Engineer: The site on this cyanobacterial HEPN domain-containing protein mixes acidic and basic side chains with exposed nonpolar ones, across helices and loops. How does an antibody Fv complement such an uneven surface?

The target sequence is: MTPEQQRLLEKAERSLQAAEELNQKGFAEFAASRGYYAMFYIATAFLEGEGLAYSKHSAVIAAFGERFARPQRVPREFHRYLIDAERTRLRGDYNTDPNITQADADQIIQRTIEILNFAKANIDSLSP

The starting heavy and light chains are: VH: EVQLVQSGAEVKKPGESLKISCKGSGYTFTSGNIGWVRQMPGKGLEWMGIIFTGILYTRYSPSFQGQVTISADKSITTAYLQWSSLKASDTAMYYCARDYYSEDVDGLDLWGQGTLVTVSS VL: DIVMTQTPLSSPVTLGQPASISCRSSQSLVWGDGITDLSWLQQRPGQPPRLLIYEASNRVSGVPDRFSGSGAGTDFTLKISRVEAEDVGVYYCMQQFESPYTFGGGTKVEIK

Predicted complex (target, then binder):
Amino acid sequence: MTPEQQRLLEKAERSLQAAEELNQKGFAEFAASRGYYAMFYIATAFLEGEGLAYSKHSAVIAAFGERFARPQRVPREFHRYLIDAERTRLRGDYNTDPNITQADADQIIQRTIEILNFAKANIDSLSP
Amino acid sequence: EVQLVQSGAEVKKPGESLKISCKGSGYTFTSGNIGWVRQMPGKGLEWMGIIFTGILYTRYSPSFQGQVTISADKSITTAYLQWSSLKASDTAMYYCARDYYSEDVDGLDLWGQGTLVTVSS
Amino acid sequence: DIVMTQTPLSSPVTLGQPASISCRSSQSLVWGDGITDLSWLQQRPGQPPRLLIYEASNRVSGVPDRFSGSGAGTDFTLKISRVEAEDVGVYYCMQQFESPYTFGGGTKVEIK
């Protein structure tokens, strides 16, 4: 694992902890946002191992799908989880009534835990 | 010759355990993943889950999560499907298939012959 | 889950005549690079399934050229230009775009 990959996974872990705390306190839309950013940092860490970096969220999400999910180097669902979490974040950021529940945020949190545990265990064996 | 060879047909009673096998040969086992597919009598195909053979990571269809265990042993190039307590509704044909990605193919490109499991009182 | 809908349920065909099988997905199966994750499988009577077509239109090596796949997005077609006796069986479309991977209900091709 490169130092940057390690920093990204640590940042993902802190974002996940923030998401868990926010959801427990009834701030579901903010919890969903932190959960999305945790997944985003994990996807960025995988791409960093390929020597790739992108400035846009959409480019990170697309590249993760094309480089890791489509070839089944990781479970294809991880790409879907990232897409779904981005949609939820955008709904929360741009709607005055986003309709994001504690259950919605909890789903994102549980998916983030799964991806983070996968990355911690497997990211070195998937890097060049 | 590249092949997947499954263990033989099983006749079991409800509540019994069972572990069926799928041995890959003639190719590098970790170059392709192994999926399991159920076909109930007279019905279509259902994807049960997959094992990522390189890292032994498993993923289940929600319909089968907690109902079966998928595993593999890389040293003998064999994948497994296991029940701790069979039900009559588990009566079906079970296929293993290699889930392979390359420039020349993408999908379930190699199939085992199937294992018929019959669960009856 | 992505729902895969096949039509027809049964396709009785005169030997040497064409057959056409339709598959529709409940959402797009296209990756960001334009690749479509749609497969066609053949299951002859008493045999395991066999991969015929991957990525909507690519024939697997050894599959006769009378089999062709087409379509994009959500609407897909498998064609057999001239049905032979060995083509009898059930044909399934399958998506691997997202888990759980799902199959169409199958189309039985038979000689009338």
């Amino acid at each position: 694992m490169t130092p940057e990959q390690q920093r990204l996974l640590e940042k993902a872990e802190r974002s996940l902890q923030a998401a868990e705390e926010l959801n427990q306190k009834g701030f579901a839309e903010f919890a969903a946002s932190r959960g999305y950013y945790a997944m985003f940092y994990i996807a960025t860490a995988f791409l960093e191992g390929e020597g790739l970096a992108y400035s846009k969220h959409s480019a990170v999400i697309a590249a993760f799908g094309e480089r890791f999910a489509r070839p089944q180097r990781v479970p294809r669902e991880f790409h879907r989880y990232l897409i779904d979490a981005e949609r939820t974040r955008l709904r929360g950021d741009y709607n005055t009534d986003p309709n994001i529940t504690q259950a919605d945020a909890d789903q994102i949190i549980q998916r983030t835990i799964e991806i983070l545990n996968f990355a911690k265990a497997n990211i070195d064996s998937l890097s060049p | 010759e590249v092949q997947l060879v499954q263990s033989g047909a099983e006749v079991k009673k409800p509540g019994e355990s069972l572990k069926i096998s799928c041995k890959g040969s003639g190719y590098t086992f970790t170059s392709g993943n192994i999926g399991w597919v159920r076909q109930m009598p007279g019905k279509g195909l259902e994807w049960m889950g997959i094992i990522f053979t390189g890292i032994l990571y498993t993923r289940y269809s929600p319909s089968f999560q907690g109902q079966v265990t998928i595993s593999a042993d890389k040293s003998i190039t064999t994948a497994y499907l296991q029940w701790s307590s069979l039900k009559a509704s588990d009566t079906a044909m079970y296929y293993c298939a290699r889930d392979y990605y390359s420039e020349d193919v993408d999908g379930l490109d190699l199939w085992g012959q199937g294992t018929l499991v019959t669960v009856s009182s | 889950d992505i729902v895969m809908t096949q039509t027809p349920l049964s396709s009785p065909v005169t030997l040497g005549q064409p057959a056409s099988i339709s598959c529709r997905s409940s959402q797009s199966l296209v990756w960001g690079d334009g690749i479509t994750d749609l497969s066609w499988l053949q299951q002859r009577p008493g045999q395991p399934p066999r991969l015929l077509i991957y990525e909507a239109s690519n024939r697997v090596s050894g599959v006769p050229d009378r089999f062709s796949g087409s379509g994009a997005g959500t609407d897909f077609t498998l064609k057999i230009s001239r049905v032979e006796a060995e083509d009898v069986g059930v044909y399934y479309c399958m998506q691997q775009f997202e888990s759980p991977y799902t199959f169409g209900g199958g189309t039985k091709v038979e000689i009338k």

Analyst: Substitutions let us examine that, though every structure and interface effect here is computed rather than measured. Numbering is sequential along each chain and follows no antibody scheme. Antibody residues are marked heavy or light, and each mutant is compared with the parent sequence, the best design so far.

Engineer: What happens with heavy D99S and light G32W together?

Analyst: The predicted effect is positive. In CDR-L1, the glycine only grazes target E66, whereas tryptophan lies against target H79 and I83. Heavy 99, in CDR-H3, hydrogen-bonds to target Q72 either way. The added packing may outweigh contacts lost elsewhere, including light E55's salt bridge to target R70, but neither substitution can take sole credit. Both enter the parent sequence.

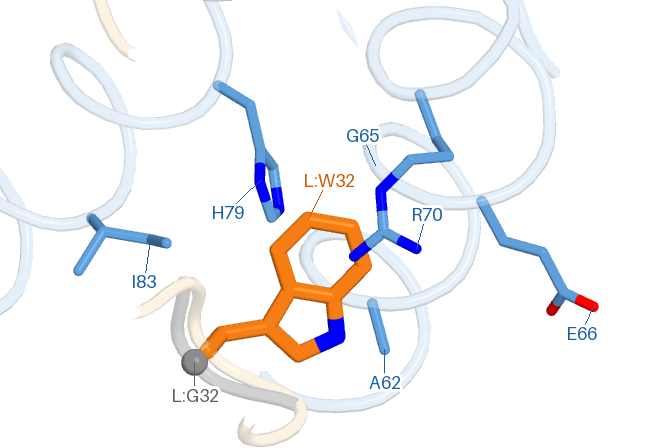
Light G32W near target H79 and I83, with the old binder laid onto the new pose, the old side chain gray, the new one orange and target residues blue. In every panel, a dashed line is a polar contact in that particular model; some don't hold up in repeat predictions, and the text doesn't count them.

Engineer: And light F97W, in CDR-L3?

Analyst: It is predicted to be neutral. Either ring rests against target R80, so the larger one apparently adds little. Phenylalanine stays.

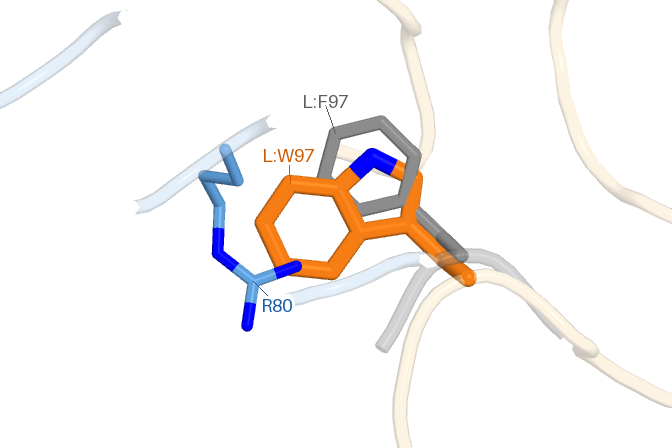
Light F97W beside target R80.

Engineer: What about heavy G54E, in CDR-H2?

Analyst: That mutant comes out ahead in the prediction. Glycine has no consistent contact, while glutamate forms a salt bridge with target R73, touches L126 and hydrogen-bonds to the S127 backbone. The light E55 bridge to target R70 also returns. Glutamate seems to supply both the reach and the charge for these loops, and it is carried forward.

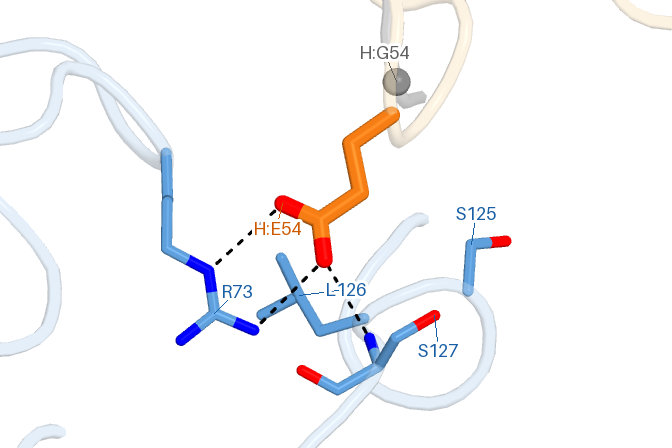
Heavy G54E with target R73, L126 and S127.

Engineer: How do heavy S99L and light Y101L fare?

Analyst: The prediction is essentially unchanged. Both positions give up hydrogen bonds to target Q72. The heavy leucine packs against it instead, the light one in CDR-L3 makes no lasting contact, and heavy F52 picks up target R73. Packing may offset the lost bonds. Neither substitution is kept.

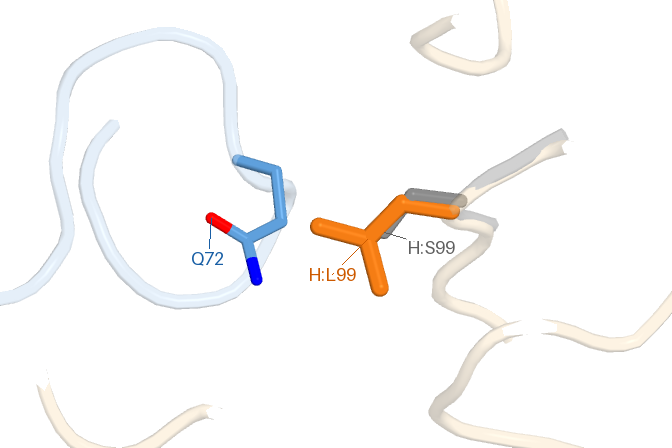
Heavy S99L beside target Q72.

Engineer: What does light W32K do?

Analyst: There is no clear predicted gain or loss. Tryptophan contacts target G65, H79 and I83, with a hydrogen bond to H79. Lysine keeps only I83, but light W31 takes over packing against H79, perhaps compensating. Tryptophan remains.

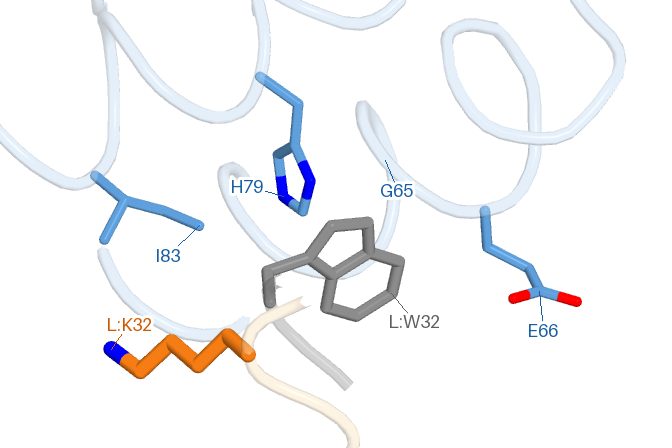
Light W32K near target G65, H79 and I83.

Engineer: And heavy R59H with heavy Y101S?

Analyst: They are predicted to destabilize the complex greatly. In the parent sequence, heavy R59 in CDR-H2 bridges target E77 and E114 and touches P75, while heavy Y101 in CDR-H3 covers target R70 and P71. The mutant cannot be placed reliably, so its contacts are unknown. Shorter side chains plausibly forfeit these interactions, though the blame cannot be divided. Both substitutions are dropped.

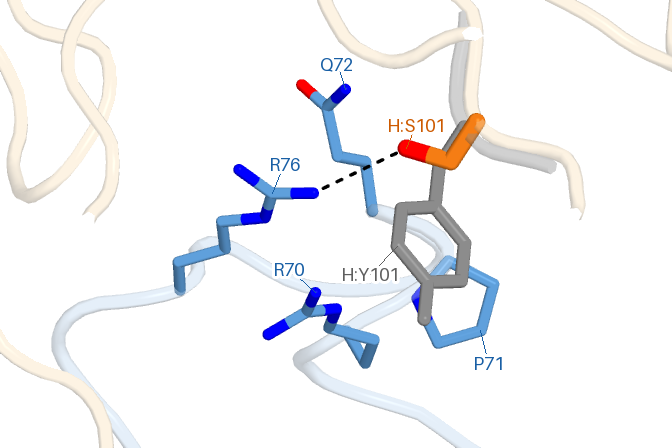
Heavy Y101S with target R70, P71, Q72 and R76.

Engineer: What about heavy F52Y and heavy Y57F, both in CDR-H2?

Analyst: The pair is predicted to be beneficial. Heavy 52 still sits against target Q72, V74 and P75, and heavy 57 keeps target F118 but leaves P75. Light Q96 gains a backbone hydrogen bond to target R76, while light E55 loses its bridge. These contacts don't clearly explain the result. Both substitutions join the parent sequence.

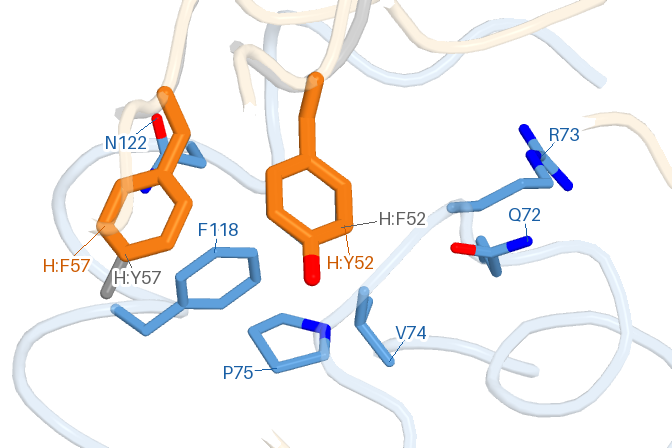
Heavy F52Y and Y57F near target Q72, V74, P75 and F118.

Engineer: How about heavy T53P with heavy S99D?

Analyst: That gives a large predicted loss. Heavy 53 has no stable target contact before or after, and heavy 99 keeps its hydrogen bond to target Q72. However, heavy E54 loses target R73 and L126, and heavy I55 loses target S125. Proline may distort CDR-H2, although the aspartate could also contribute. Neither is retained.

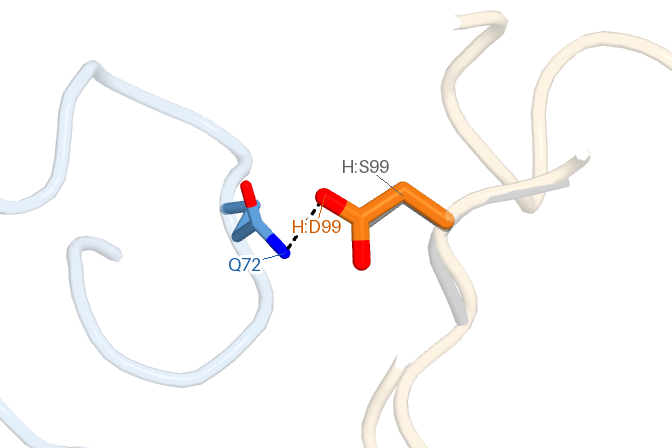
Heavy S99D beside target Q72.

Engineer: And light W32Y with light S99N?

Analyst: They come out level in the prediction, and the parent sequence stands. Tyrosine keeps target I83 but loses A62 and H79. In CDR-L3, asparagine preserves the backbone hydrogen bond to target E77 without serine's side-chain bond. The lost contacts appear dispensable in this combination.

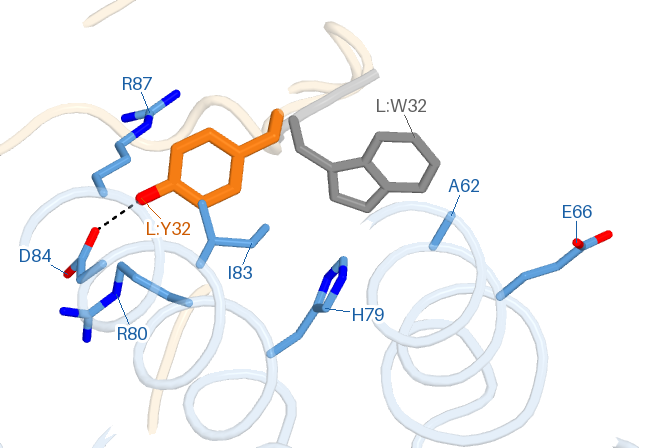
Light W32Y near target A62, H79 and I83.

Engineer: What does heavy Y101R do?

Analyst: Its predicted effect is negative. Arginine still lies against target R70 and P71, but brings a positive charge close to target R70 and R76. Repulsion is the likely cost, and the uncharged tyrosine stays.

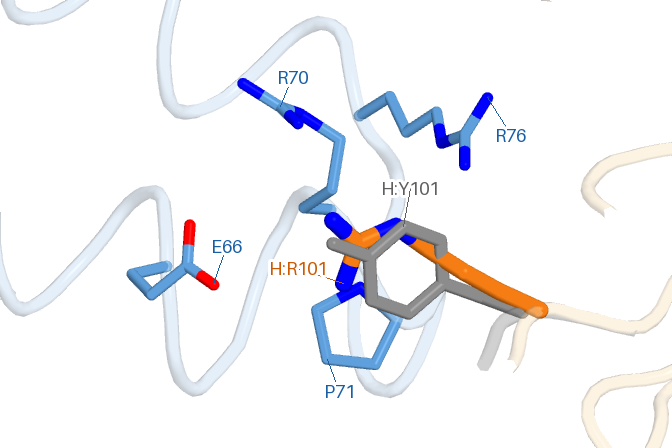
Heavy Y101R with target R70, P71 and R76.

Engineer: What about heavy S99R and heavy D106I, both in CDR-H3?

Analyst: This mutant comes out behind in the prediction and is set aside. Arginine maintains the hydrogen bond to target Q72, but isoleucine gives up aspartate's salt bridge to target R76 and merely brushes Q72. Light-chain contacts with target R70, R76 and E77 also go. Removing an acid and adding a base probably suits this basic loop poorly, though the two effects are not separated.

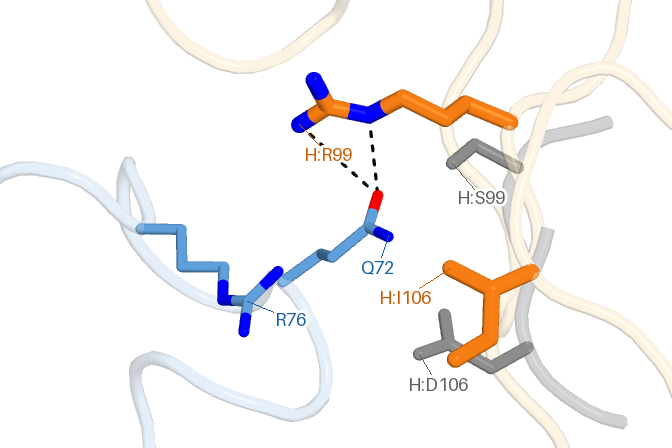
Heavy S99R and D106I near target Q72 and R76.

Engineer: How do heavy Y52G and heavy E54Y fare?

Analyst: They are predicted to be strongly deleterious. Glycine removes the ring that covers target Q72, V74 and P75. The new tyrosine reaches target S125 and L126 and hydrogen-bonds to the S125 backbone, but the R73 salt bridge and S127 bond disappear. Light S99 also lets go of target E77. Either substitution could drive the loss, and neither is kept.

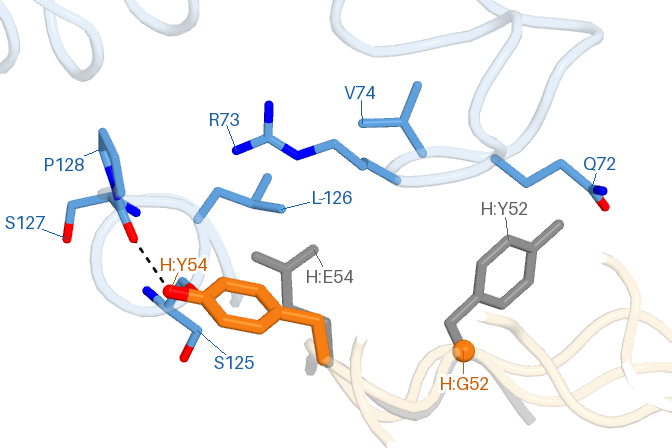
Heavy E54Y and Y52G with target Q72, R73, V74, S125 and L126.

Engineer: And light D33K, in CDR-L1?

Analyst: It is predicted to stabilize the complex. Aspartate pairs with target R70 but sits near the like-charged target E66. Lysine pairs with E66 instead, and light W31 and W32 gain contacts with target A69, H79 and G65. Turning repulsion into attraction seems to outweigh losing the old bridge and light-chain hydrogen bonds to target Q72 and R76. Lysine enters the parent sequence.

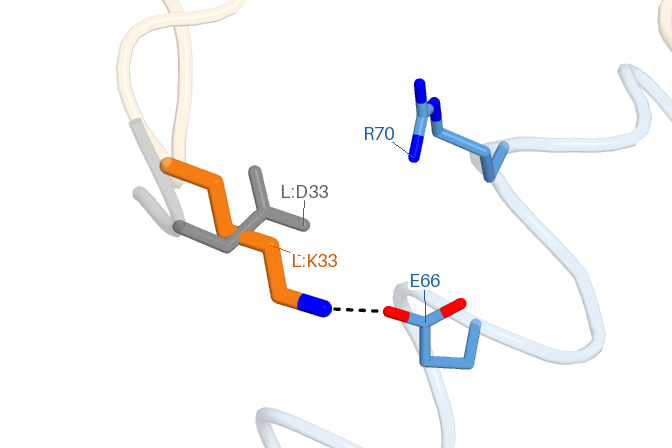
Light D33K with target E66 and R70.

Engineer: What happens with heavy F57K?

Analyst: The predicted loss is large. Phenylalanine rests on target F118 and N122, which lysine hardly reaches. Heavy Y52 also loses target V74, and heavy E54 its bond to target S127. This helical patch probably needs a ring's broad nonpolar face, so phenylalanine stays.

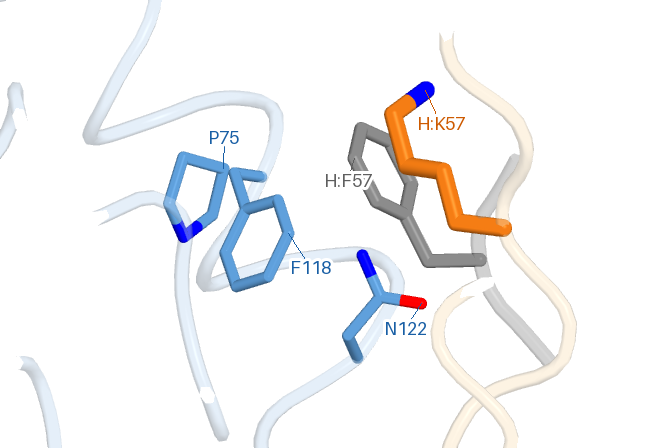
Heavy F57K near target P75, F118 and N122.

Engineer: How about heavy S99Q with light F97S?

Analyst: Together they are predicted to be neutral, and neither is adopted. Glutamine trades the hydrogen bond to target Q72 for packing, while serine nearly abandons the ring's contact with target R80. Unless the effects cancel, that ring seems to contribute little.

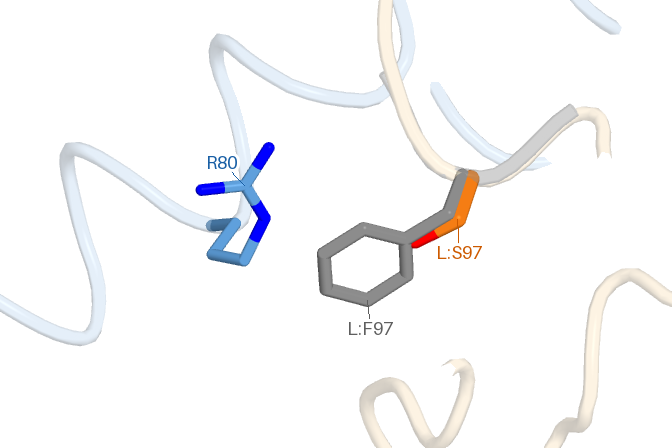
Light F97S beside target R80.

Engineer: And light S99T?

Analyst: The prediction hardly moves. Threonine keeps a side-chain hydrogen bond to target E77 but loses the backbone one, apparently at little cost. Serine remains.

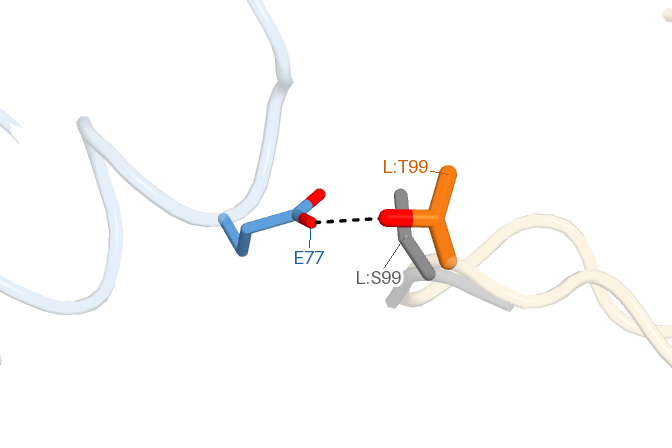
Light S99T beside target E77.

Engineer: Which design is best overall?

Analyst: The one carrying heavy F52Y, G54E, Y57F and D99S with light G32W and D33K. It comes out far ahead of the start in the prediction, with a confidently modelled interface.

Its sequence is: VH: EVQLVQSGAEVKKPGESLKISCKGSGYTFTSGNIGWVRQMPGKGLEWMGIIYTEILFTRYSPSFQGQVTISADKSITTAYLQWSSLKASDTAMYYCARSYYSEDVDGLDLWGQGTLVTVSS VL: DIVMTQTPLSSPVTLGQPASISCRSSQSLVWWKGITDLSWLQQRPGQPPRLLIYEASNRVSGVPDRFSGSGAGTDFTLKISRVEAEDVGVYYCMQQFESPYTFGGGTKVEIK

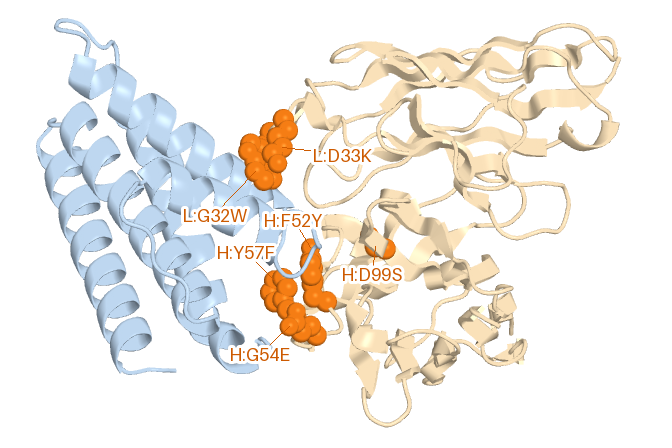
The whole final complex, with the target pale blue, the binder pale orange and side chains that differ from the start as orange spheres.

Engineer: What does this target want from a binder?

Analyst: The predictions favor aromatic rings at heavy 57 against target F118, at heavy 101 against target R70 and P71, and probably at heavy 52 over target V74 and P75. They also favor locally matched charges: glutamate at heavy 54 for target R73, and lysine at light 33 for target E66. Paired substitutions suggest keeping heavy R59 for target E77 and E114, and heavy D106 for target R76.

Light 32 appears to accept several large side chains that reach target I83. Light 97 and light 99 look tolerant, as does heavy 99 among the uncharged residues tried. The predictions disfavor positive charge at heavy 57 or heavy 101 and, less certainly, proline at heavy 53 or glycine at heavy 52.